The starting design, an antibody Fv, lay against an NYN domain-containing protein from Actinomycetes, touching it mainly through the three CDR loops of its heavy chain. Every effect on binding described here, like every structure, came from computational prediction rather than from an experiment.

Target: MTTYLLIDGENIDATLGMSVLGRRPNPDERPRWDRVLGFPEEAWGVSARGLFFLNASSGQMPMSFVQALLAMNFHPIPLASDGDEKVVDVGIQRTLEAIGEQQDGDVLLASHDGDFVPQVEALLQQGRRVGVLCFREFLSAQLAELDGIEIYDLESDVQAFNTALPRVKIIPLYQFDPTKYL

Starting design: VH: EVQLVESGGGLVQPGGSLRLSCVASGLKLRFSAMSWVRQAPGKGLEWVSAISNGGTKLYYSDSVKGRFTISRDSSMNTLYLQMDSLRVEDTAVYFCARNTPLRSKDTGRYGYALVYWGQGTLVTVSS VL: QSVVTQPPSVSAAPGQKVTISCSGGSFNLGGYSVSWYQQLPGTAPKLLIYDGSNRLSGIPDRFSGSKSGTSATLDITGLQTGDEADYYCGTSKYTGVITVFGGGTKLTVL

Predicted structure:
Amino acid sequence: MTTYLLIDGENIDATLGMSVLGRRPNPDERPRWDRVLGFPEEAWGVSARGLFFLNASSGQMPMSFVQALLAMNFHPIPLASDGDEKVVDVGIQRTLEAIGEQQDGDVLLASHDGDFVPQVEALLQQGRRVGVLCFREFLSAQLAELDGIEIYDLESDVQAFNTALPRVKIIPLYQFDPTKYL
Amino acid sequence: EVQLVESGGGLVQPGGSLRLSCVASGLKLRFSAMSWVRQAPGKGLEWVSAISNGGTKLYYSDSVKGRFTISRDSSMNTLYLQMDSLRVEDTAVYFCARNTPLRSKDTGRYGYALVYWGQGTLVTVSS
Amino acid sequence: QSVVTQPPSVSAAPGQKVTISCSGGSFNLGGYSVSWYQQLPGTAPKLLIYDGSNRLSGIPDRFSGSKSGTSATLDITGLQTGDEADYYCGTSKYTGVITVFGGGTKLTVL
Repeated sequence: MTTYLLIDGENIDATLGMSVLGRRPNPDERPRWDRVLGFPEEAWGVSARGLFFLNASSGQMPMSFVQALLAMNFHPIPLASDGDEKVVDVGIQRTLEAIGEQQDGDVLLASHDGDFVPQVEALLQQGRRVGVLCFREFLSAQLAELDGIEIYDLESDVQAFNTALPRVKIIPLYQFDPTKYL
Repeated sequence: EVQLVESGGGLVQPGGSLRLSCVASGLKLRFSAMSWVRQAPGKGLEWVSAISNGGTKLYYSDSVKGRFTISRDSSMNTLYLQMDSLRVEDTAVYFCARNTPLRSKDTGRYGYALVYWGQGTLVTVSS
Repeated sequence: QSVVTQPPSVSAAPGQKVTISCSGGSFNLGGYSVSWYQQLPGTAPKLLIYDGSNRLSGIPDRFSGSKSGTSATLDITGLQTGDEADYYCGTSKYTGVITVFGGGTKLTVL
């Protein structure tokens, strides 16, 4: 029995930069990927095989980052294509499908992208445990509504950041305290 | 050791309100799906409400929908059930329980089951 | 929404075997996880069996379960007076958190 942690690194970084910060993230504002790799032990009581997907279509690899991933015991997966296809999305989709063809396998997916709905839904329908690590307010609604999916916030649940992020989070009505705004 | 301790039960008139609390220790509610289950005197178990692991999905039985609200405070590790517009038929012992994903040894499939239970708190709705 | 039924009571002598059924009638239980709970008098329910046949750690092997088609069963062998309790089946979709309980079965050990 293996638990897979699949990291859509470009999606997470783009969401952090464009949607959370409104600018390119500084290095100290990026996730502590060691904490992300340790999260399956904290939440699910299991070690995970960490697969970190990288877009290498430019032909260049950020070797200091790759070496950091290796030192953390992630498996970097640099993907390249000659075409316009989203190589990381396709790589993750194929990986989810391959896990679904195995006898067992559970998944934690770090991404916001609704393109994974068909594969995630199939895994859930097979009785696999599937969770998503994300900034909750930017998660695809179609992923969020899947029956049985578990959703973990990268900041509040995973605690992946050393710096407080400038987020405007949705307040469930039952938690709303209007005196905090007066 | 995992413990769930309910409180907030008592005697209330029809149409009244109560808020039940369930304080957890030995587990983190922010990672847990949780349920309320009730048992009327001399009757069987009836599932009432659940909240998902991420707290984004709330579920209610038809008998309580619109009157009861499940919620949690992860910082206090506490689950709540707000019960409004109470009726005599809501009289029961109310248990909180953790929906634990358990993997089948034979098939590898997960199914939820209620592994950890509190001892219950009695709600009596009477004039 | 599934509806399952249990016999209201069963009885047997110490040392004997009982079988408690949890029936969906014509409803197939294949898409559902079926669990069994014991409730001793004055106590909270206790999970015995999950997903049809899986015994929770610490539960004696004289408790066993099965699921086939439209029904599930709990077998208790080597009955002891301490087994006298109410027994509930609970069903849920494999990925779901909604639990539908049977009406319960009172076991009397004579």

Residues are numbered sequentially along each chain. Those marked HC or LC belong to the antibody's heavy or light chain, and unmarked ones belong to the target.

In CDR-H1, HC Lys28 and HC Arg30 formed salt bridges with Glu42, beside the aromatic ring of HC Phe31. CDR-H2 reached from Arg136 and Glu150 to the backbone around Ala144, while CDR-H3 met Met1, Asp104, Asp106, Gly127 and Arg129. This design was the first incumbent, the best so far, on which new designs were built and against which they were judged.

With lysine in place of HC Phe31, the first design was predicted to bind far more weakly than the incumbent. The ring had rested against Phe39, Glu42, Ala43, Tyr152 and Asp157, whereas the variant had no reliable pose. Despite the acids nearby, a flexible, charged chain probably could not replace a broad nonpolar face.

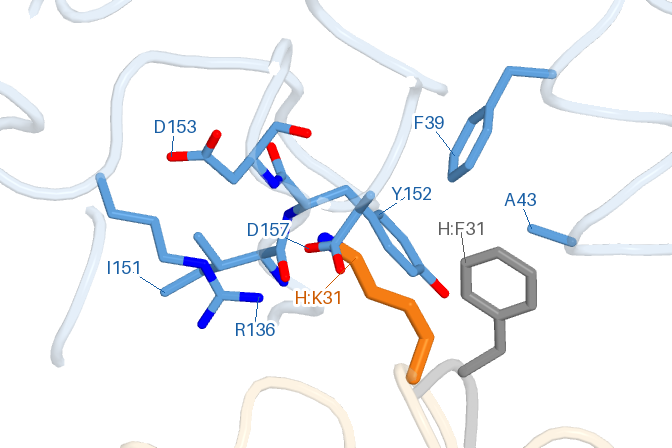
Lysine in place of HC Phe31, laid onto the earlier pose near Phe39, Ala43 and Tyr152, with the old side chain gray, the new one orange and target residues blue. The close-ups each come from a single predicted structure, whose polar contacts are dashed; the discussion ignores those that don't recur across predictions.

For asparagine in place of HC Lys57 together with leucine in place of HC Arg109, the computed outcome was strongly negative. The lysine had hydrogen-bonded to the backbone of Ala144 and Leu146 and touched Glu145, and the arginine had lain against Gly127. No dependable pose emerged, and the loss could not be assigned to either swap.

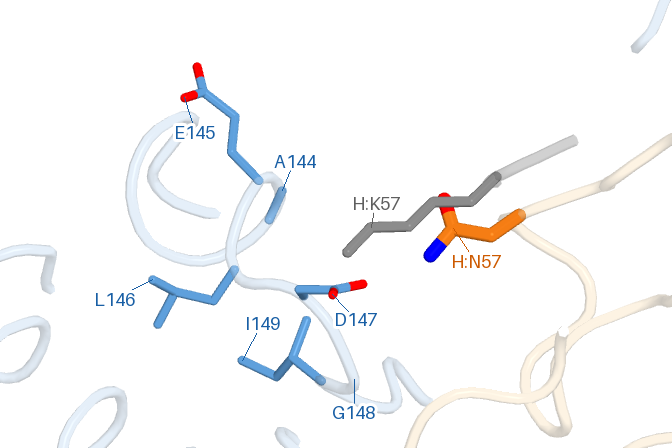
Asparagine in place of HC Lys57, with the target stretch from Ala144 to Ile149.

Predicted binding with methionine alone in place of HC Lys57 was severely impaired, and the pose was again uncertain. Methionine has much of lysine's length and flexibility but no ammonium group to donate hydrogen bonds to backbone carbonyls. The charged tip therefore seemed to be what mattered.

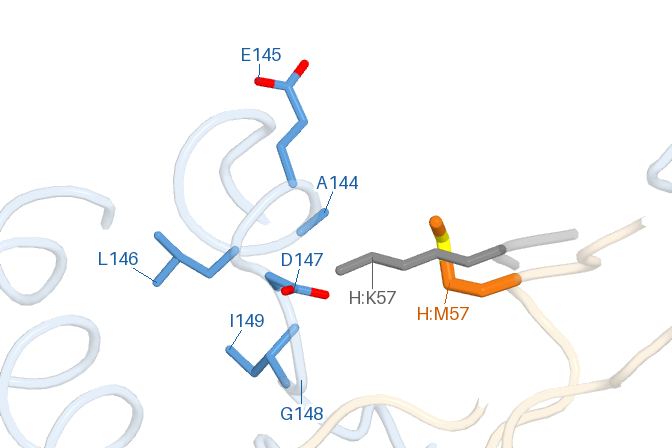
Methionine in place of HC Lys57, with Ala144, Glu145 and Leu146.

Aspartate in place of HC Arg30 tended to worsen modelled binding. The salt bridge with Glu42 disappeared, and the new carboxylate sat close to Asp157, where like charges presumably repelled. A new hydrogen bond from the backbone of HC Gly55 to Tyr174 did not make up the difference.

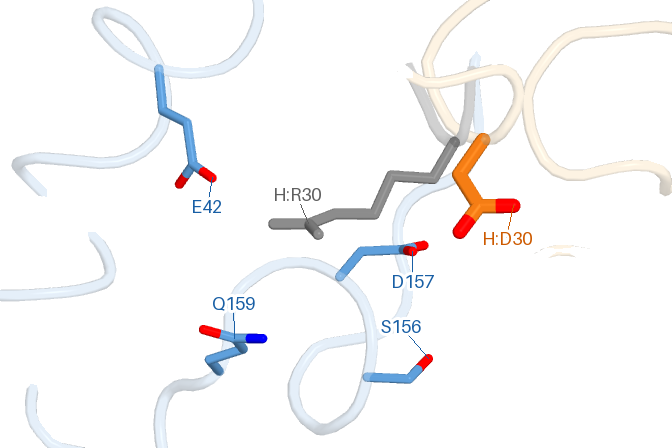
Aspartate in place of HC Arg30, with Glu42, Ser156, Asp157 and Gln159.

Carrying asparagine in place of HC Phe31, the predicted complex appeared far less stable than the incumbent's and had no well-defined pose. A small neutral amide thus did no more than lysine to replace the ring, suggesting that the patch around Phe39 and Tyr152 called for nonpolar bulk.

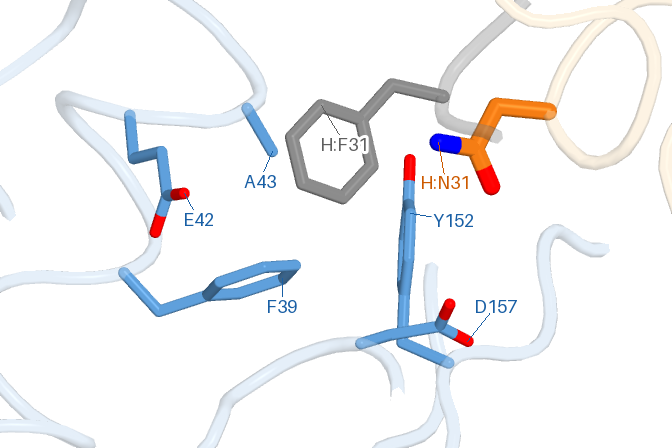
Asparagine in place of HC Phe31, with Phe39, Ala43 and Tyr152.

With arginine in place of HC Asn53 and tyrosine in place of HC Arg109, computed binding was much worse. The original residues had touched Glu150 and Gly127, respectively. Arginine might have been expected to pair with that glutamate, but the variant could not be placed with confidence, and either swap could have been responsible.

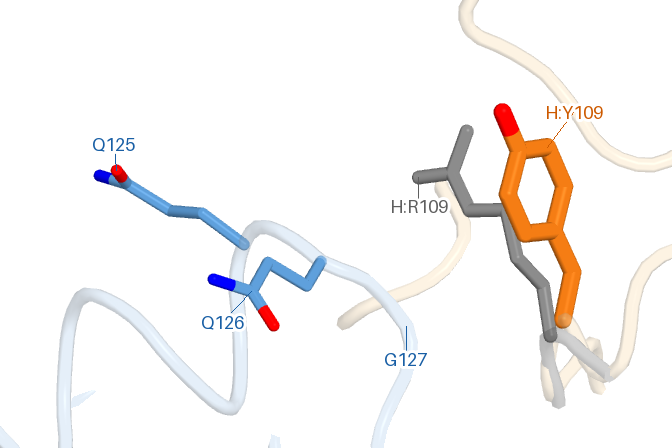
Tyrosine in place of HC Arg109, laid onto the earlier pose beside Gln125, Gln126 and Gly127.

The design with proline in place of HC Asn53 and threonine in place of LC Gly96 was predicted to bind more tightly, and it became the incumbent. Proline lay against Glu150 as asparagine had, and neither residue at the CDR-L3 position made a steady contact. The contacts therefore did not explain the gain. Both swaps restrict backbone freedom and may have steadied their loops, but neither was tried alone.

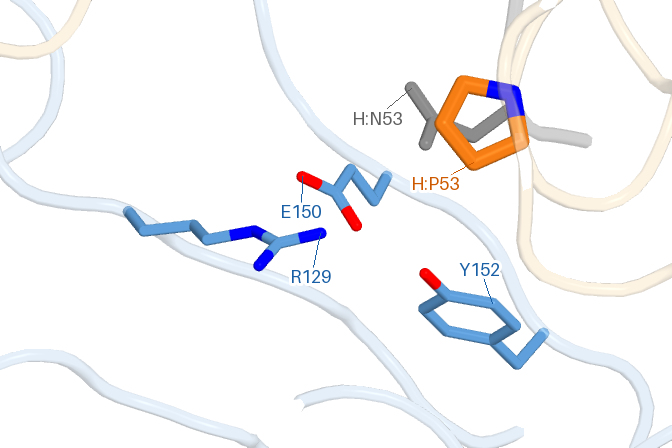
Proline in place of HC Asn53, with Arg129, Glu150 and Tyr152.

For valine in place of HC Arg103 with serine in place of HC Tyr112, the computed result was sharply negative. In the incumbent, the arginine lay against Met1 and formed a salt bridge with Asp106, while the tyrosine only grazed Glu150. The variant had no reliable pose. The lost ion pair was a plausible cause, though the paired swaps left this open.

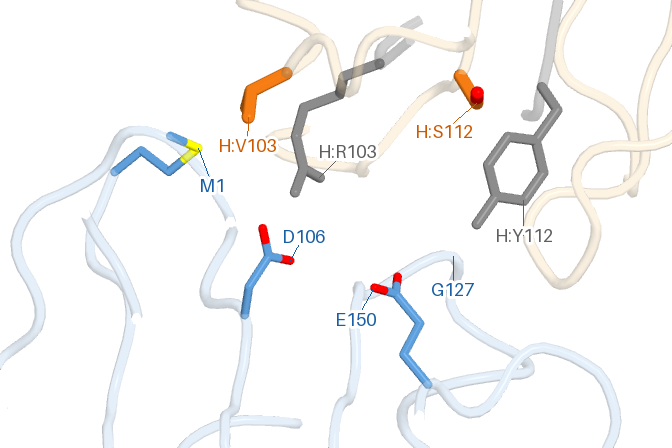
Valine in place of HC Arg103 and serine in place of HC Tyr112, with Met1, Asp106 and Glu150.

Modelled binding with isoleucine in place of HC Phe31 was impaired. Isoleucine kept the ring's contacts with Phe39, Glu42, Ala43 and Tyr152, and HC Arg30 even gained contacts with Asp157 and Gln159, including a hydrogen bond to the latter. These contacts did not account for the decline. Nonpolar character apparently preserved the pose, but a flat aromatic ring may have fitted the patch more closely than a branched chain.

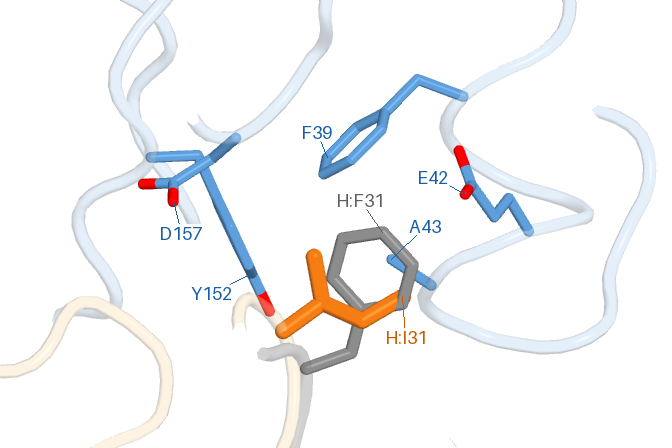
Isoleucine in place of HC Phe31, with Phe39, Glu42, Ala43 and Tyr152.

Tyrosine in place of HC Arg103 greatly worsened predicted binding and left the pose unresolved. Tyrosine is large and can donate a hydrogen bond, but it cannot supply a positive charge to Asp106. With no second swap involved, this design pointed more directly to the value of the salt bridge.

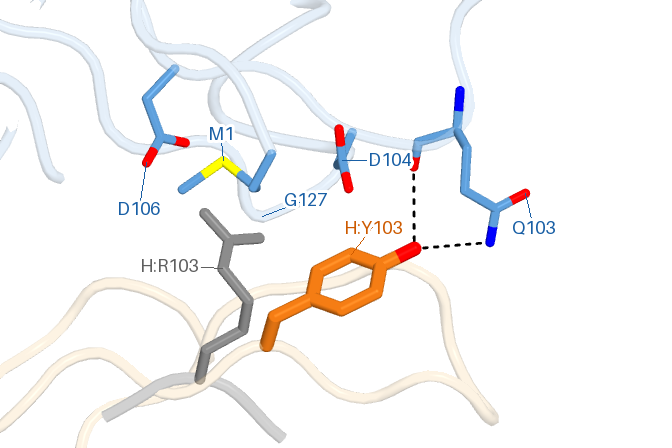
Tyrosine in place of HC Arg103, with Met1, Asp104 and Asp106.

Carrying serine in place of HC Thr56, the modelled complex appeared more stable, and this design took over as the incumbent. Threonine had touched Arg136 and Ile151, whereas serine touched only Ile151. Elsewhere, HC Arg30 gained a hydrogen bond to the backbone of Ser156. Removing the methyl branch may have let the loops settle differently, since the local contacts offered no clear reason for the gain.

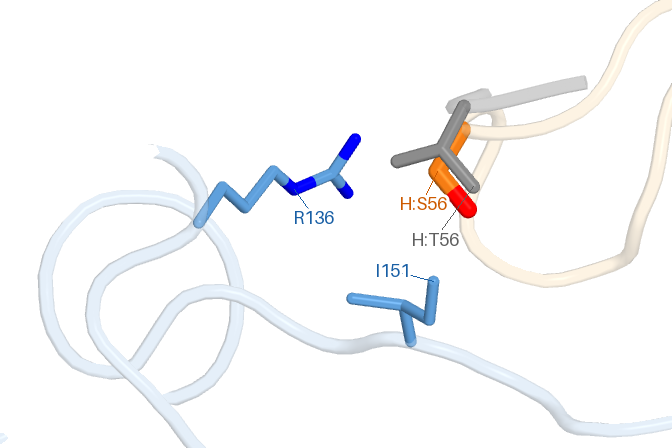
Serine in place of HC Thr56, with Arg136 and Ile151.

With tyrosine in place of the new HC Ser56, predicted binding was better, and the swap was carried forward. Tyrosine rested against Arg136, Ile151 and Asp157 and hydrogen-bonded to Ser156 and Asp157, while HC Lys57 gained a contact with Ile151. Two hydrogen bonds were lost, one from HC Arg30 to the Ser156 backbone and one between the HC Gly54 backbone and Arg136. The position evidently had room, and a ring tipped with a hydroxyl seemed to satisfy both its nonpolar and polar neighbors.

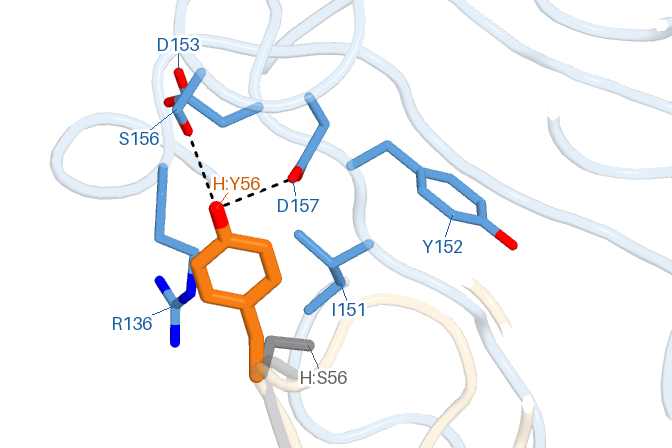
Tyrosine in place of HC Ser56, with Arg136, Ile151, Ser156 and Asp157.

The design with tyrosine in place of HC Pro101 and isoleucine in place of LC Thr95 was predicted to bind far more weakly. Where proline had only brushed Arg129, tyrosine lay against it and hydrogen-bonded to its backbone. Isoleucine added Gly148 to threonine's contacts with Leu124 and Gly127. However, HC Arg103 switched its salt bridge from Asp106 to Asp104, HC Arg109 left Gly127, and HC Tyr110 touched Met1 but lost its hydrogen bond to Arg129. The added contacts seemed to come at the price of a rearranged CDR-H3, though neither swap could be singled out.

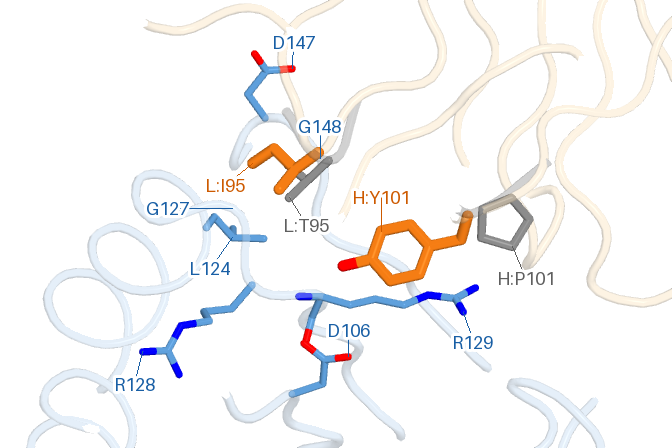
Tyrosine in place of HC Pro101 and isoleucine in place of LC Thr95, with Leu124, Gly127, Arg129 and Gly148.

For phenylalanine in place of HC Lys57, the computed outcome was heavily negative. The ring lay against Ile149 and Ile151 but could not reproduce the hydrogen bonds to the Ala144 and Leu146 backbone. Neighboring HC Tyr56 also lost its bonds to Ser156 and Asp157. As with methionine, nonpolar contact appeared a poor substitute for the ammonium group.

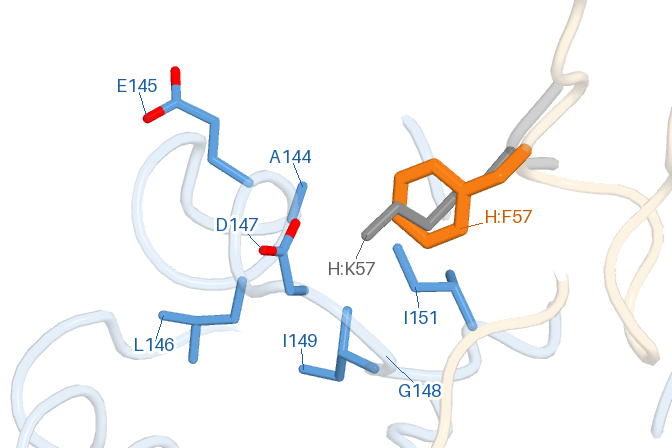
Phenylalanine in place of HC Lys57, with Ala144, Leu146, Ile149 and Ile151.

Predicted binding with phenylalanine in place of HC Tyr110 was improved, making this design the incumbent. The ring stayed against Arg129, and the backbone-to-backbone hydrogen bond with Gly127 survived. The hydrogen bond to Arg129 was lost, while HC Arg109 gained a contact with Gln126. The hydroxyl may not have repaid the cost of shedding its water.

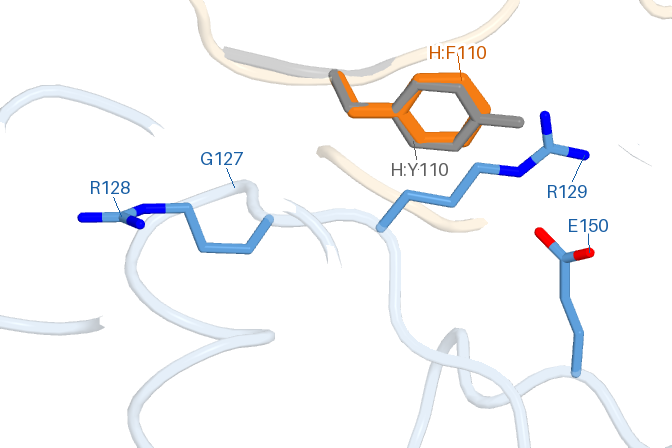
Phenylalanine in place of HC Tyr110, with Gly127, Arg128 and Arg129.

Threonine in place of HC Pro101 left modelled binding about the same, and the incumbent stayed. Like proline, threonine only skimmed Arg129, and a new contact between HC Lys57 and Ile149 brought no evident benefit. This marginal position apparently tolerated another small residue.

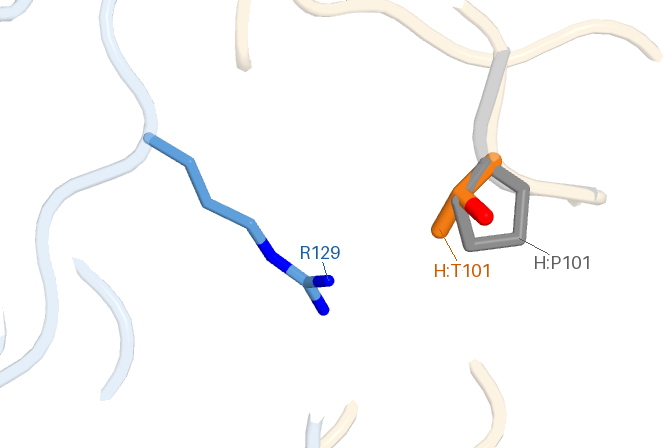
Threonine in place of HC Pro101, with Arg129.

Carrying asparagine in place of HC Tyr56 and lysine in place of LC Thr95, the predicted complex appeared less stable. Asparagine still touched Arg136 and Ile151 but no longer reached Ser156 or Asp157, while lysine kept threonine's contacts with Leu124 and Gly127. Contacts also lapsed between HC Lys57 and Ile151, HC Arg109 and Gln126, and LC Thr96 and Asp147. Losing tyrosine's hydrogen bonds was a likely contributor, although the two swaps were not separated.

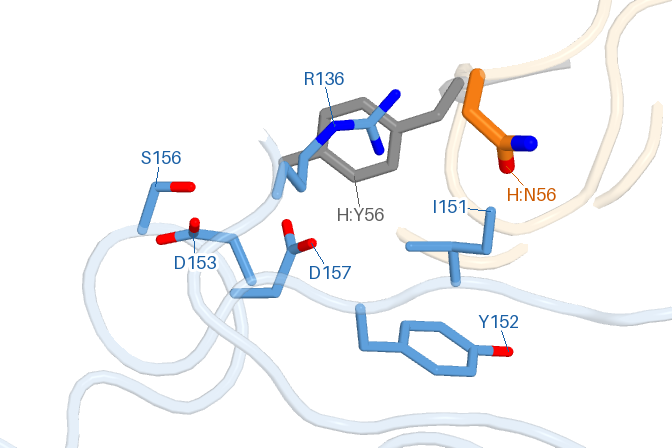
Asparagine in place of HC Tyr56, with Arg136, Ile151, Ser156 and Asp157.

The best design overall carried HC Pro53, HC Tyr56, HC Phe110 and LC Thr96. It was predicted to bind far better than the starting design, through a confidently modelled interface.

Final design: VH: EVQLVESGGGLVQPGGSLRLSCVASGLKLRFSAMSWVRQAPGKGLEWVSAISPGGYKLYYSDSVKGRFTISRDSSMNTLYLQMDSLRVEDTAVYFCARNTPLRSKDTGRFGYALVYWGQGTLVTVSS VL: QSVVTQPPSVSAAPGQKVTISCSGGSFNLGGYSVSWYQQLPGTAPKLLIYDGSNRLSGIPDRFSGSKSGTSATLDITGLQTGDEADYYCGTSKYTTVITVFGGGTKLTVL

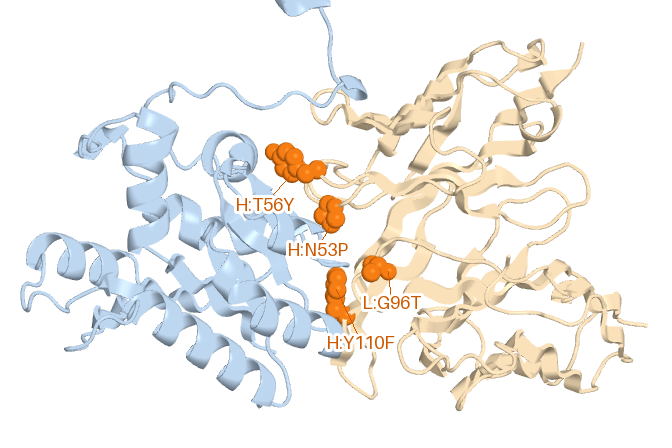
The whole final complex, with the target pale blue, the binder pale orange and side chains that differ from the start shown as orange spheres.

For this target, the predictions favored positive charges at three positions: HC Arg30 beside Glu42, HC Lys57 at the backbone of Ala144 and Leu146, and HC Arg103 beside Asp106. They also favored three aromatic rings: HC Phe31 against Phe39 and Tyr152, HC Tyr56 over Ile151 with its hydroxyl reaching Ser156 and Asp157, and HC Phe110, without a hydroxyl, against Arg129. HC Pro53 and LC Thr96 were supported only as a pair, and HC position 101 accepted proline or threonine. The predictions disfavored an acid at HC position 30, uncharged replacements at HC positions 57 and 103, and polar or aliphatic substitutes for HC Phe31. New nonpolar contacts were not expected to pay when they displaced the existing hydrogen bonds and ion pairs.